The surface this binder covers is a pair of exposed strands, with loops at one end and a helix at the other. It belongs to a bacterial FeS cluster biogenesis domain-containing protein, and the binder is a 63-residue miniprotein that lays its own sheet against it.

Target sequence: MQPVIQTDIITVSSSAVQAIRELLNERKLEGYALRLFVSGKTCSGYQYGMSLDDAIAESDISFDADGIKVVVDNASIDYLKGAKLDFIDDERGKGFLVDNPNLALSCSCDSGGDGGGCCS

Starting binder: SRKIIIKYKDITITIVFEGGYITIYINEPGKLFIFEGSEDDPEAYKFIRKLYEKYKDAEIIEE

Co-folded model of the target and the binder:
Amino acid sequence: MQPVIQTDIITVSSSAVQAIRELLNERKLEGYALRLFVSGKTCSGYQYGMSLDDAIAESDISFDADGIKVVVDNASIDYLKGAKLDFIDDERGKGFLVDNPNLALSCSCDSGGDGGGCCS
Amino acid sequence: SRKIIIKYKDITITIVFEGGYITIYINEPGKLFIFEGSEDDPEAYKFIRKLYEKYKDAEIIEE
Repeated sequence: MQPVIQTDIITVSSSAVQAIRELLNERKLEGYALRLFVSGKTCSGYQYGMSLDDAIAESDISFDADGIKVVVDNASIDYLKGAKLDFIDDERGKGFLVDNPNLALSCSCDSGGDGGGCCS
Repeated sequence: SRKIIIKYKDITITIVFEGGYITIYINEPGKLFIFEGSEDDPEAYKFIRKLYEKYKDAEIIEE
């Protein structure tokens, strides 16, 4: 009845758990964890990445999502707090969605609009 | 393996062909969408074609 665990900084849906479990089984990657990380930064916000990884360091933040181990490196955790991992099926197709609106940066180029320059 | 990168404004789409699988990463500010499929899956190629049509004016890098 408690879908969110206090050690869970990232919300993982039941659909996402099932999809990840199927992916690991299909790829023969038993024991692998799902790693979430920041892959880059744009003017408008952070870019995220997701991978399957069996090399988990003790400095990494890990937690259990219904039998799936989810890992975030210590440097990325602040940028992934509040993120939601879901599995969706929409017009683009079906797949995984990582969404964290709390860190969608509004790169304010000042109200003056100086030729479209933003943080690089 | 083969990688195709489509860059359009603040959106980066990466298409990776590896190990008989196709993985498509669509990165937007604060959001990531990942499609995975087999290289034999027609839905994967249909999705790729739609991306090329939608982003035909984008910078495309093939590696």

At the start, the binder's fourth strand makes backbone hydrogen bonds with target F96 and V98, while its third strand reaches target Q47, Y48 and R27. Each variant edits the best binder so far, called the working design. All structures and effects here come from computation, not from experiment.

The first variant combines L32→R, F33→L and F47→L. On the fourth strand, L32 rests against target Y48, G49 and V98, and F33 against target I88 and G95; F47, in the binder's helix, grazes target R92. Applied to the starting design, these edits are predicted to strongly disfavor binding and are dropped. No reliable bound structure emerges, perhaps because arginine brings a charge into a hydrophobic site.

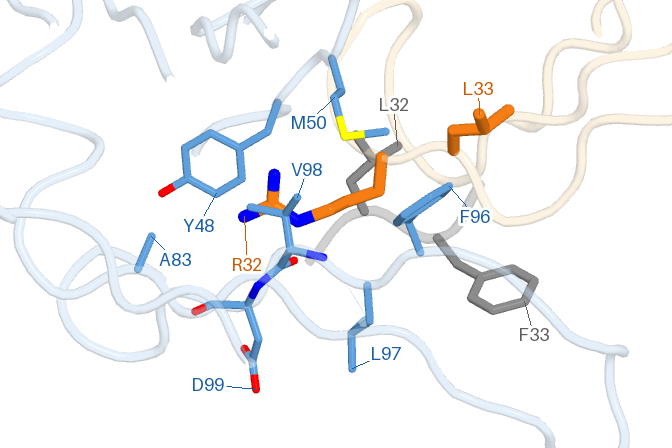
L32→R and F33→L overlaid on the earlier pose near target Y48, L97 and V98, with old side chains gray, new ones orange and target residues blue. Throughout, dashed lines are the polar contacts of just the one model drawn; the description keeps to bonds found in a majority of the models.

Next come I34→N and E36→F, also on the fourth strand. I34 touches target M50, while E36 touches target L23 and forms a salt bridge with target R27. The predicted effect is that binding gets stronger, so both edits are kept. N34 preserves the old contacts, and F36 nestles among target L23, R27, M50 and F96. Covering this largely hydrophobic patch probably outweighs the lost salt bridge.

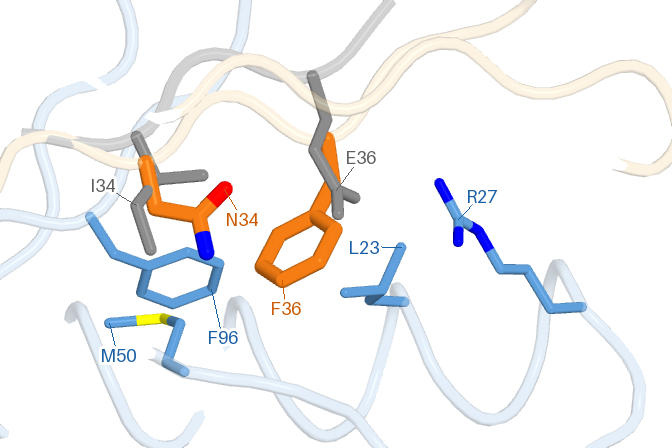
E36→F and I34→N beside target L23, R27, M50 and F96.

Y21→K replaces a third-strand ring lying against target R27, and G30→E changes a loop residue whose backbone bonds to target Y46 and N100. When it comes to this pair, modelled binding gets much worse, and neither is kept. The binder can no longer be placed with confidence. Lysine may repel the arginine, or the loop may need glycine's flexibility.

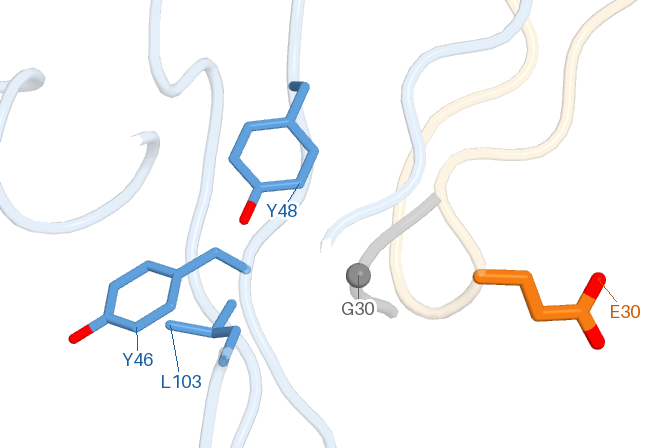
G30→E overlaid on the earlier pose near target Y46, Y48 and L103.

L32→F, F35→L and E43→Q arrive together. L32 sits among target Y48, G49, M50 and V98, F35 touches target K94, and E43 in the helix has no steady partner. This variant is predicted to leave the binder far less able to bind and is discarded. There is no dependable complex to inspect, but phenylalanine may be too bulky for leucine's niche.

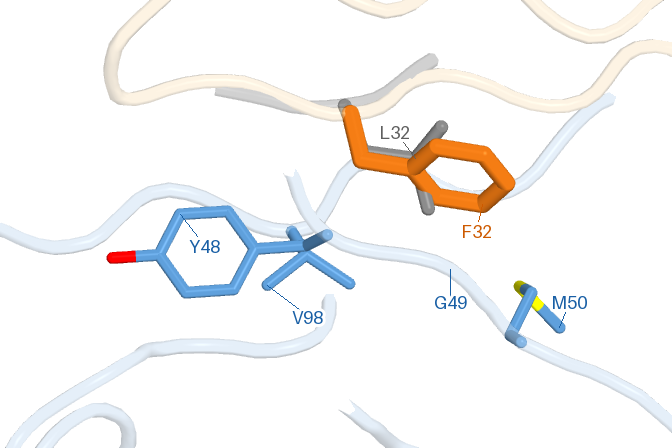
L32→F among target Y48, G49, M50 and V98.

Another variant carries Y25→F, K31→R and N34→A. Y25, on the third strand, hydrogen-bonds to the backbone of target M50, N34 leans on that methionine, and K31 skims target Y46, Y48, V98 and D99. In the presence of these edits, computed binding appears enhanced, and they join the working design. F25 and A34 both contact target M50, while R31 settles against target L97, despite the like charge of target R92 nearby. More hydrophobic surroundings plausibly suit the methionine, though no edit is isolated.

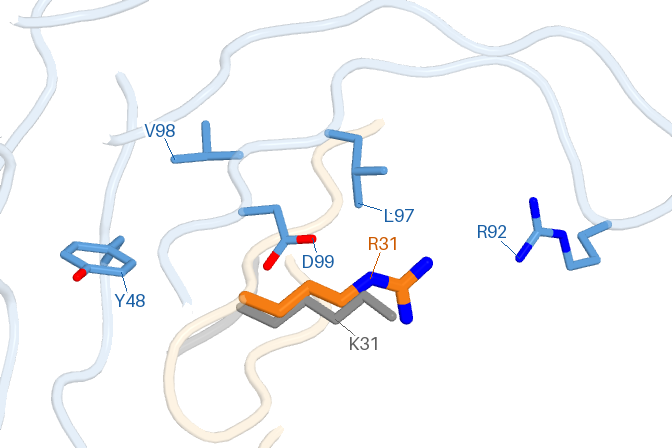
K31→R near target R92, L97 and D99.

L32→V shortens the leucine beside target Y48, G49, M50 and V98, and F36→E replaces the ring covering target L23, R27, M50, L52 and F96. Applied to the working design, the pair is expected to disfavor binding and is set aside. V32 no longer reaches target G49 or M50. E36 holds only a salt bridge to target R27, and binder G37 loses its backbone bond to that arginine. Reduced hydrophobic contact is the likely cost.

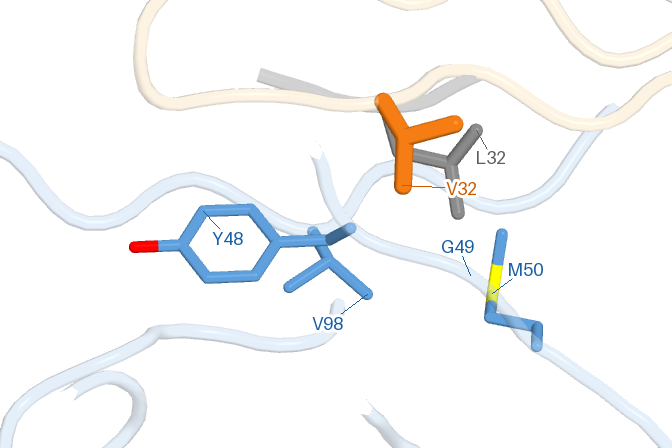
L32→V among target Y48, G49, M50 and V98.

Now take F25→Y, N27→R and A34→V. F25 and A34 flank target M50, while binder N27 touches target Q47 and bonds to the backbone of target Y48. The predicted effect is that binding gets neither stronger nor weaker, so the working design stands. V34 keeps alanine's contacts and the new arginine keeps the bond to target Y48, but Y25 only brushes the methionine. Binder R31 is no longer close to target R92, so small gains and losses may cancel.

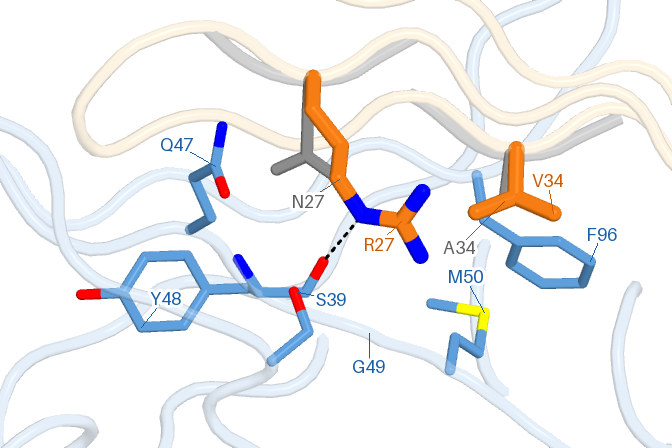
N27→R and A34→V beside target Q47, Y48, M50 and F96.

Y21→G removes the side chain resting on target R27, and P29→V changes a loop proline touching target S44. With these two, modelled binding gets far worse, and both are dropped. No trustworthy binding arrangement is found. Glycine gives up the ring's contact and is a poor strand former, which could explain the result, though valine may contribute.

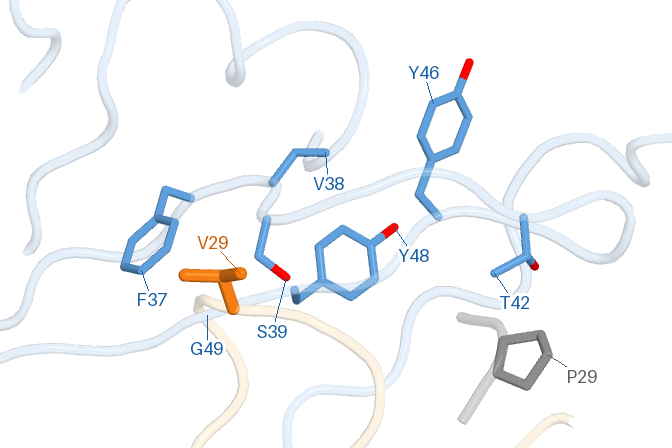
P29→V overlaid on the earlier pose near target T42, Y46 and Y48.

K3→Y, A34→I and R49→L follow. Only A34 has steady contacts, touching target M50 and pairing with the backbone of target F96. This variant is predicted to leave the binder less able to bind and is not kept. I34 retains both contacts, but binder L32 loses touch with target M50. Isoleucine may crowd its neighbor, or the remote edits, in the first strand and the helix, may affect the fold.

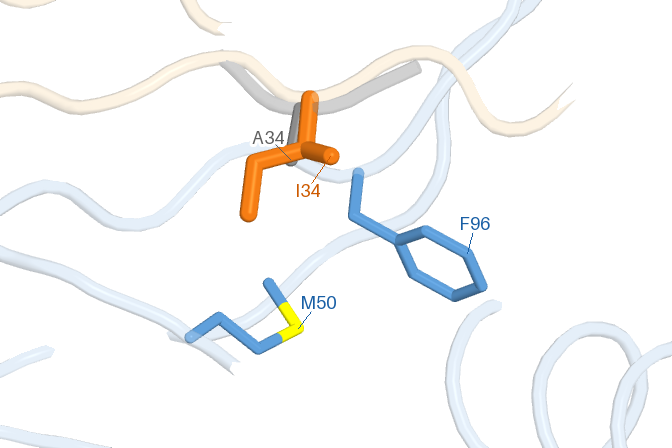
A34→I beside target M50 and F96.

Y21→R, N27→S and P29→G alter residues that lie against target R27, Q47 and S44, respectively. In their presence, computed binding appears diminished, so the working design is unchanged. R21 still touches target R27 but brings two positive charges together, while S27 and G29 make only glancing contacts. Repulsion and looser packing probably share the blame.

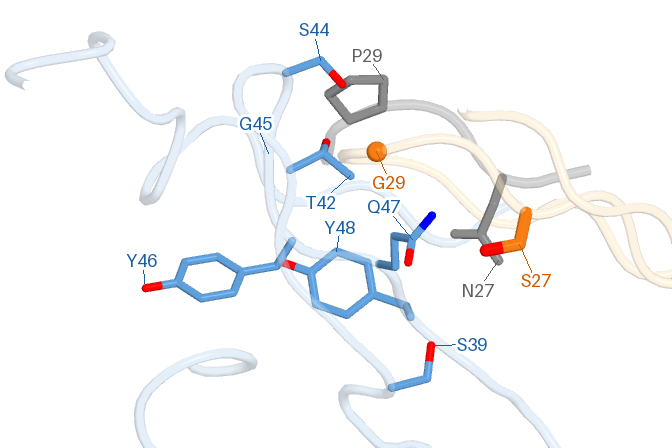
P29→G and N27→S near target S44, Y46, Q47 and Y48.

The next variant has T23→D, P29→S and F35→W. T23, on the third strand, has no steady partner, P29 touches target S44, and F35 grazes target K94. Applied to the working design, the trio is predicted to favor binding and is carried forward. D23 forms a salt bridge with target R27, while S29 and W35 touch the target only lightly. Binder R31 gains target D99 and binder F33 gains target R92, although binder G30 loses its backbone bonds to the target. The salt bridge is a plausible contributor, since it pairs the arginine's charge without displacing binder F36.

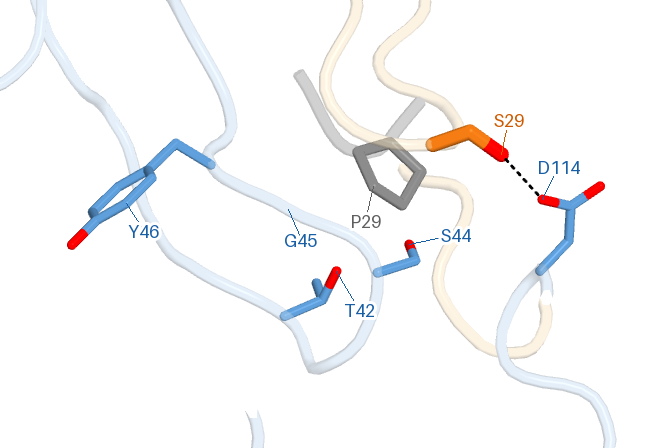
P29→S near target T42, S44, G45 and Y46.

N27→A removes the amide that meets target Q47 and Y48, while K50→R in the helix and I60→V in the fifth strand change residues without steady contacts. The expected effect is that binding stays about the same, and the edits are not adopted. A27 touches target Q47 and bonds to it through its backbone, as does the backbone of binder D10. Binder S29 gains a bond to target S44, but binder R31 loses target D99. These exchanges seem to balance.

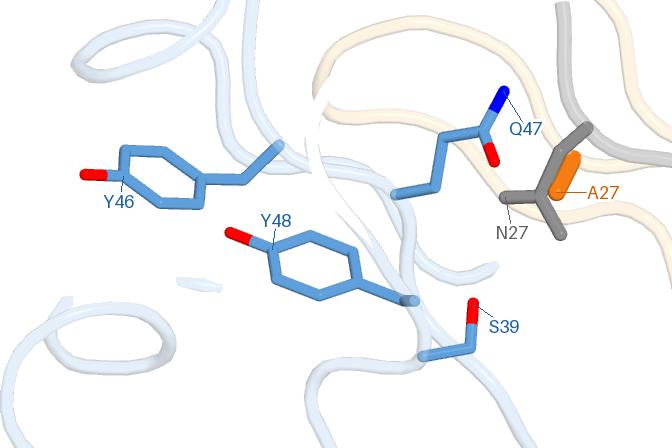
N27→A beside target S39, Y46, Q47 and Y48.

W35→F trims a ring that brushes target R92 and K94, and K50→R again changes the unengaged lysine. When it comes to this pair, predicted binding stays roughly where it was, as does the working design. F35 grazes target K94, and R50 bonds to the backbone of target R92. Tryptophan's extra bulk appears to add little at this edge.

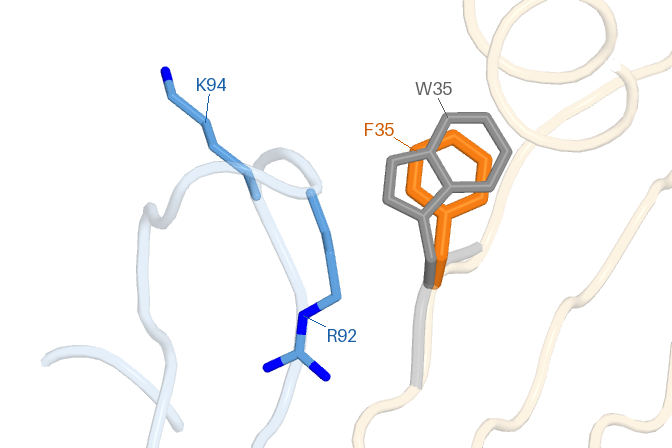
W35→F near target R92 and K94.

D23→I, W35→F and F36→V change the salt bridge to target R27, the ring skimming target R92 and K94, and the ring covering target L23, R27, M50 and F96. This variant is predicted to leave the binder less able to bind and is dropped. I23 finds no partner, F35 and V36 make only faint contacts, and binder G37 loses its bond to target R27. Letting go of the target's helix is the likely cause.

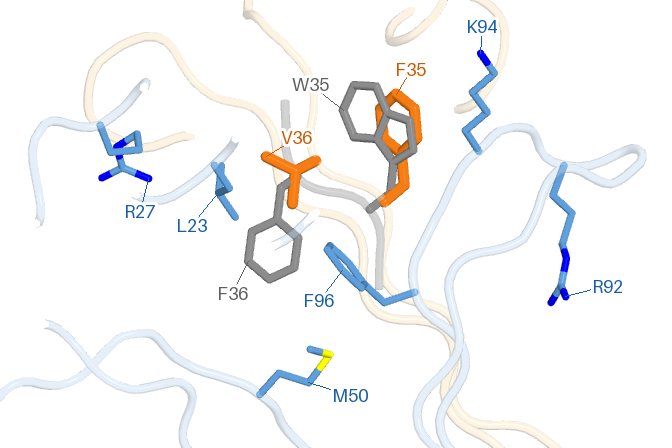
F36→V and W35→F near target L23, R27, M50, K94 and F96.

Y21→I, I26→L and R31→V come as a set. Y21 rests on target R27, I26 grazes target R92, and R31 lies along target L97 and D99. In their presence, modelled binding appears greatly diminished, and none is kept. The binder's placement becomes too uncertain to read contacts from. The shorter, branched side chains at 21 and 31 may lack the necessary reach.

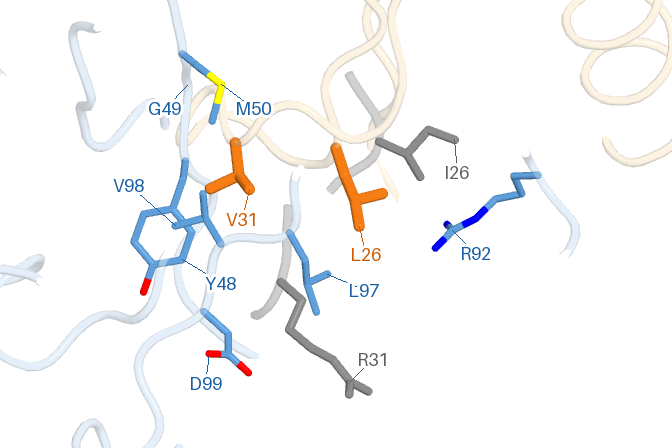
R31→V and I26→L overlaid on the earlier pose near target R92, L97 and D99.

D10→M replaces a loop aspartate that touches target T42 and bonds to target S44, and L32→S replaces the leucine among target Y48, G49, M50 and V98. Applied to the working design, they are predicted to strongly disfavor binding and are discarded. M10 merely brushes target C43 and S44. S32 hydrogen-bonds to target Y48 and keeps its backbone pairing, but its packing shrinks to that tyrosine alone. A new polar bond apparently cannot repay the losses at these two sites.

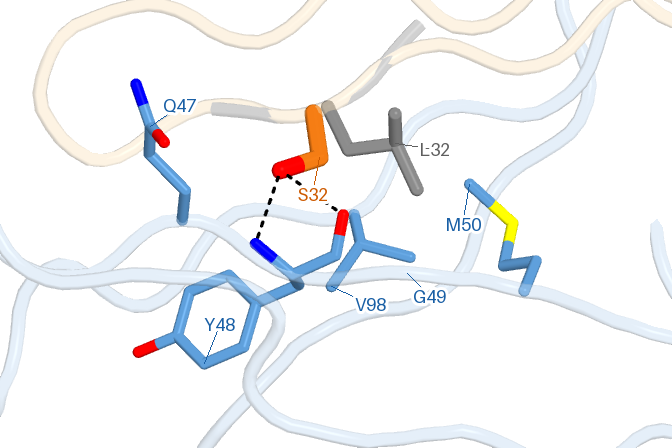
L32→S among target Q47, Y48, G49, M50 and V98.

Consider K9→R, W35→F and F47→L. K9 sits in a loop without a steady partner, W35 skims target R92 and K94, and F47 presses on target R92. The predicted effect is that binding gets stronger, and all three enter the working design. Their contacts hardly change, although binder K50 gains a hydrogen bond to the backbone of target E91. The helix may sit more comfortably, but the contacts do not clearly explain the gain.

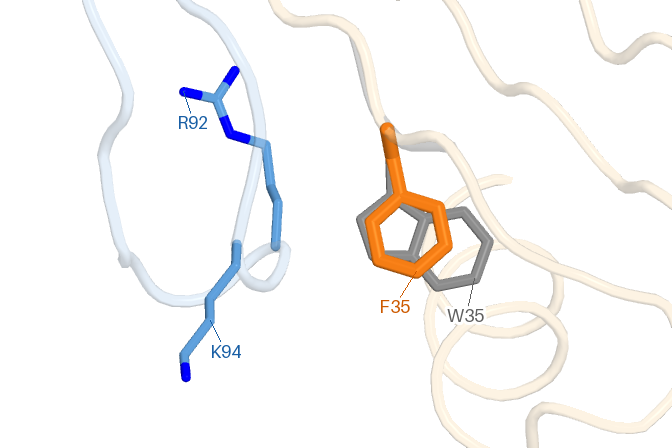
W35→F beside target R92 and K94.

F25→Y, F33→P and K50→N touch separate parts of the site: F25 meets target M50, F33 meets target I88, R92 and G95, and K50 bonds to target E91. With these edits, computed binding gets far worse, and they are dropped. No convincing complex is found. Proline is the natural suspect, since it removes the ring and lacks the backbone NH that a regular strand uses for pairing.

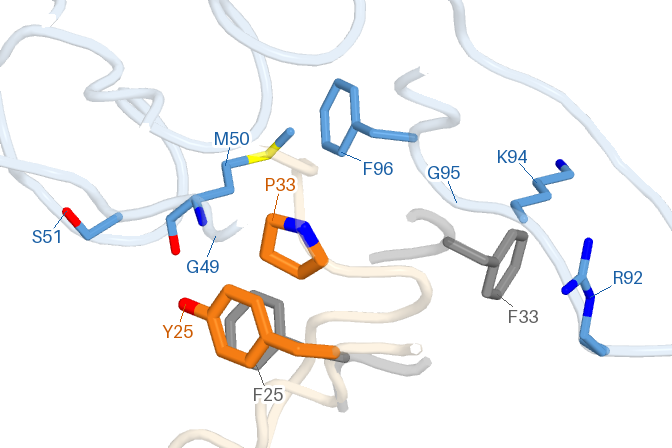
F33→P and F25→Y overlaid on the earlier pose near target M50, R92, G95 and F96.

The best design overall therefore carries K9→R, T23→D, Y25→F, P29→S, K31→R, I34→A, E36→F and F47→L. It has a confidently modelled interface and is predicted to bind far better than the starting design.

Final binder: SRKIIIKYRDITITIVFEGGYIDIFINESGRLFAFFGSEDDPEAYKLIRKLYEKYKDAEIIEE

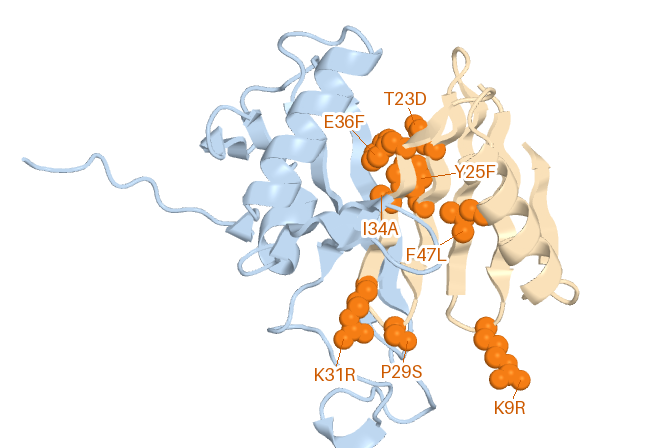
The whole final complex, with the target pale blue, the binder pale orange and side chains that differ from the start as orange spheres.

For this target, the predictions favor a binder strand that pairs with the backbone of target F96 and V98 and carries well-fitted hydrophobic side chains. That means leucine at binder position 32, phenylalanine at 33, and phenylalanine at 36 over target L23, R27, M50 and F96. Target M50 is well served by phenylalanine at binder position 25 and a small residue at 34. Target R27 is best met with both rings and charge, from binder Y21, F36 and D23. Around the edges, the favored design keeps binder D10 bonded to target S44 and binder R31 along target L97 and D99, while binder positions 27 and 35 look more forgiving.

The predictions argue against charged, polar, smaller or bulkier replacements for binder L32, against giving up the rings at 21 or 36, and against proline in the pairing strand. Because the edits always came in groups, these preferences are inferences, firmest at binder positions 21, 32 and 36, where several variants point the same way.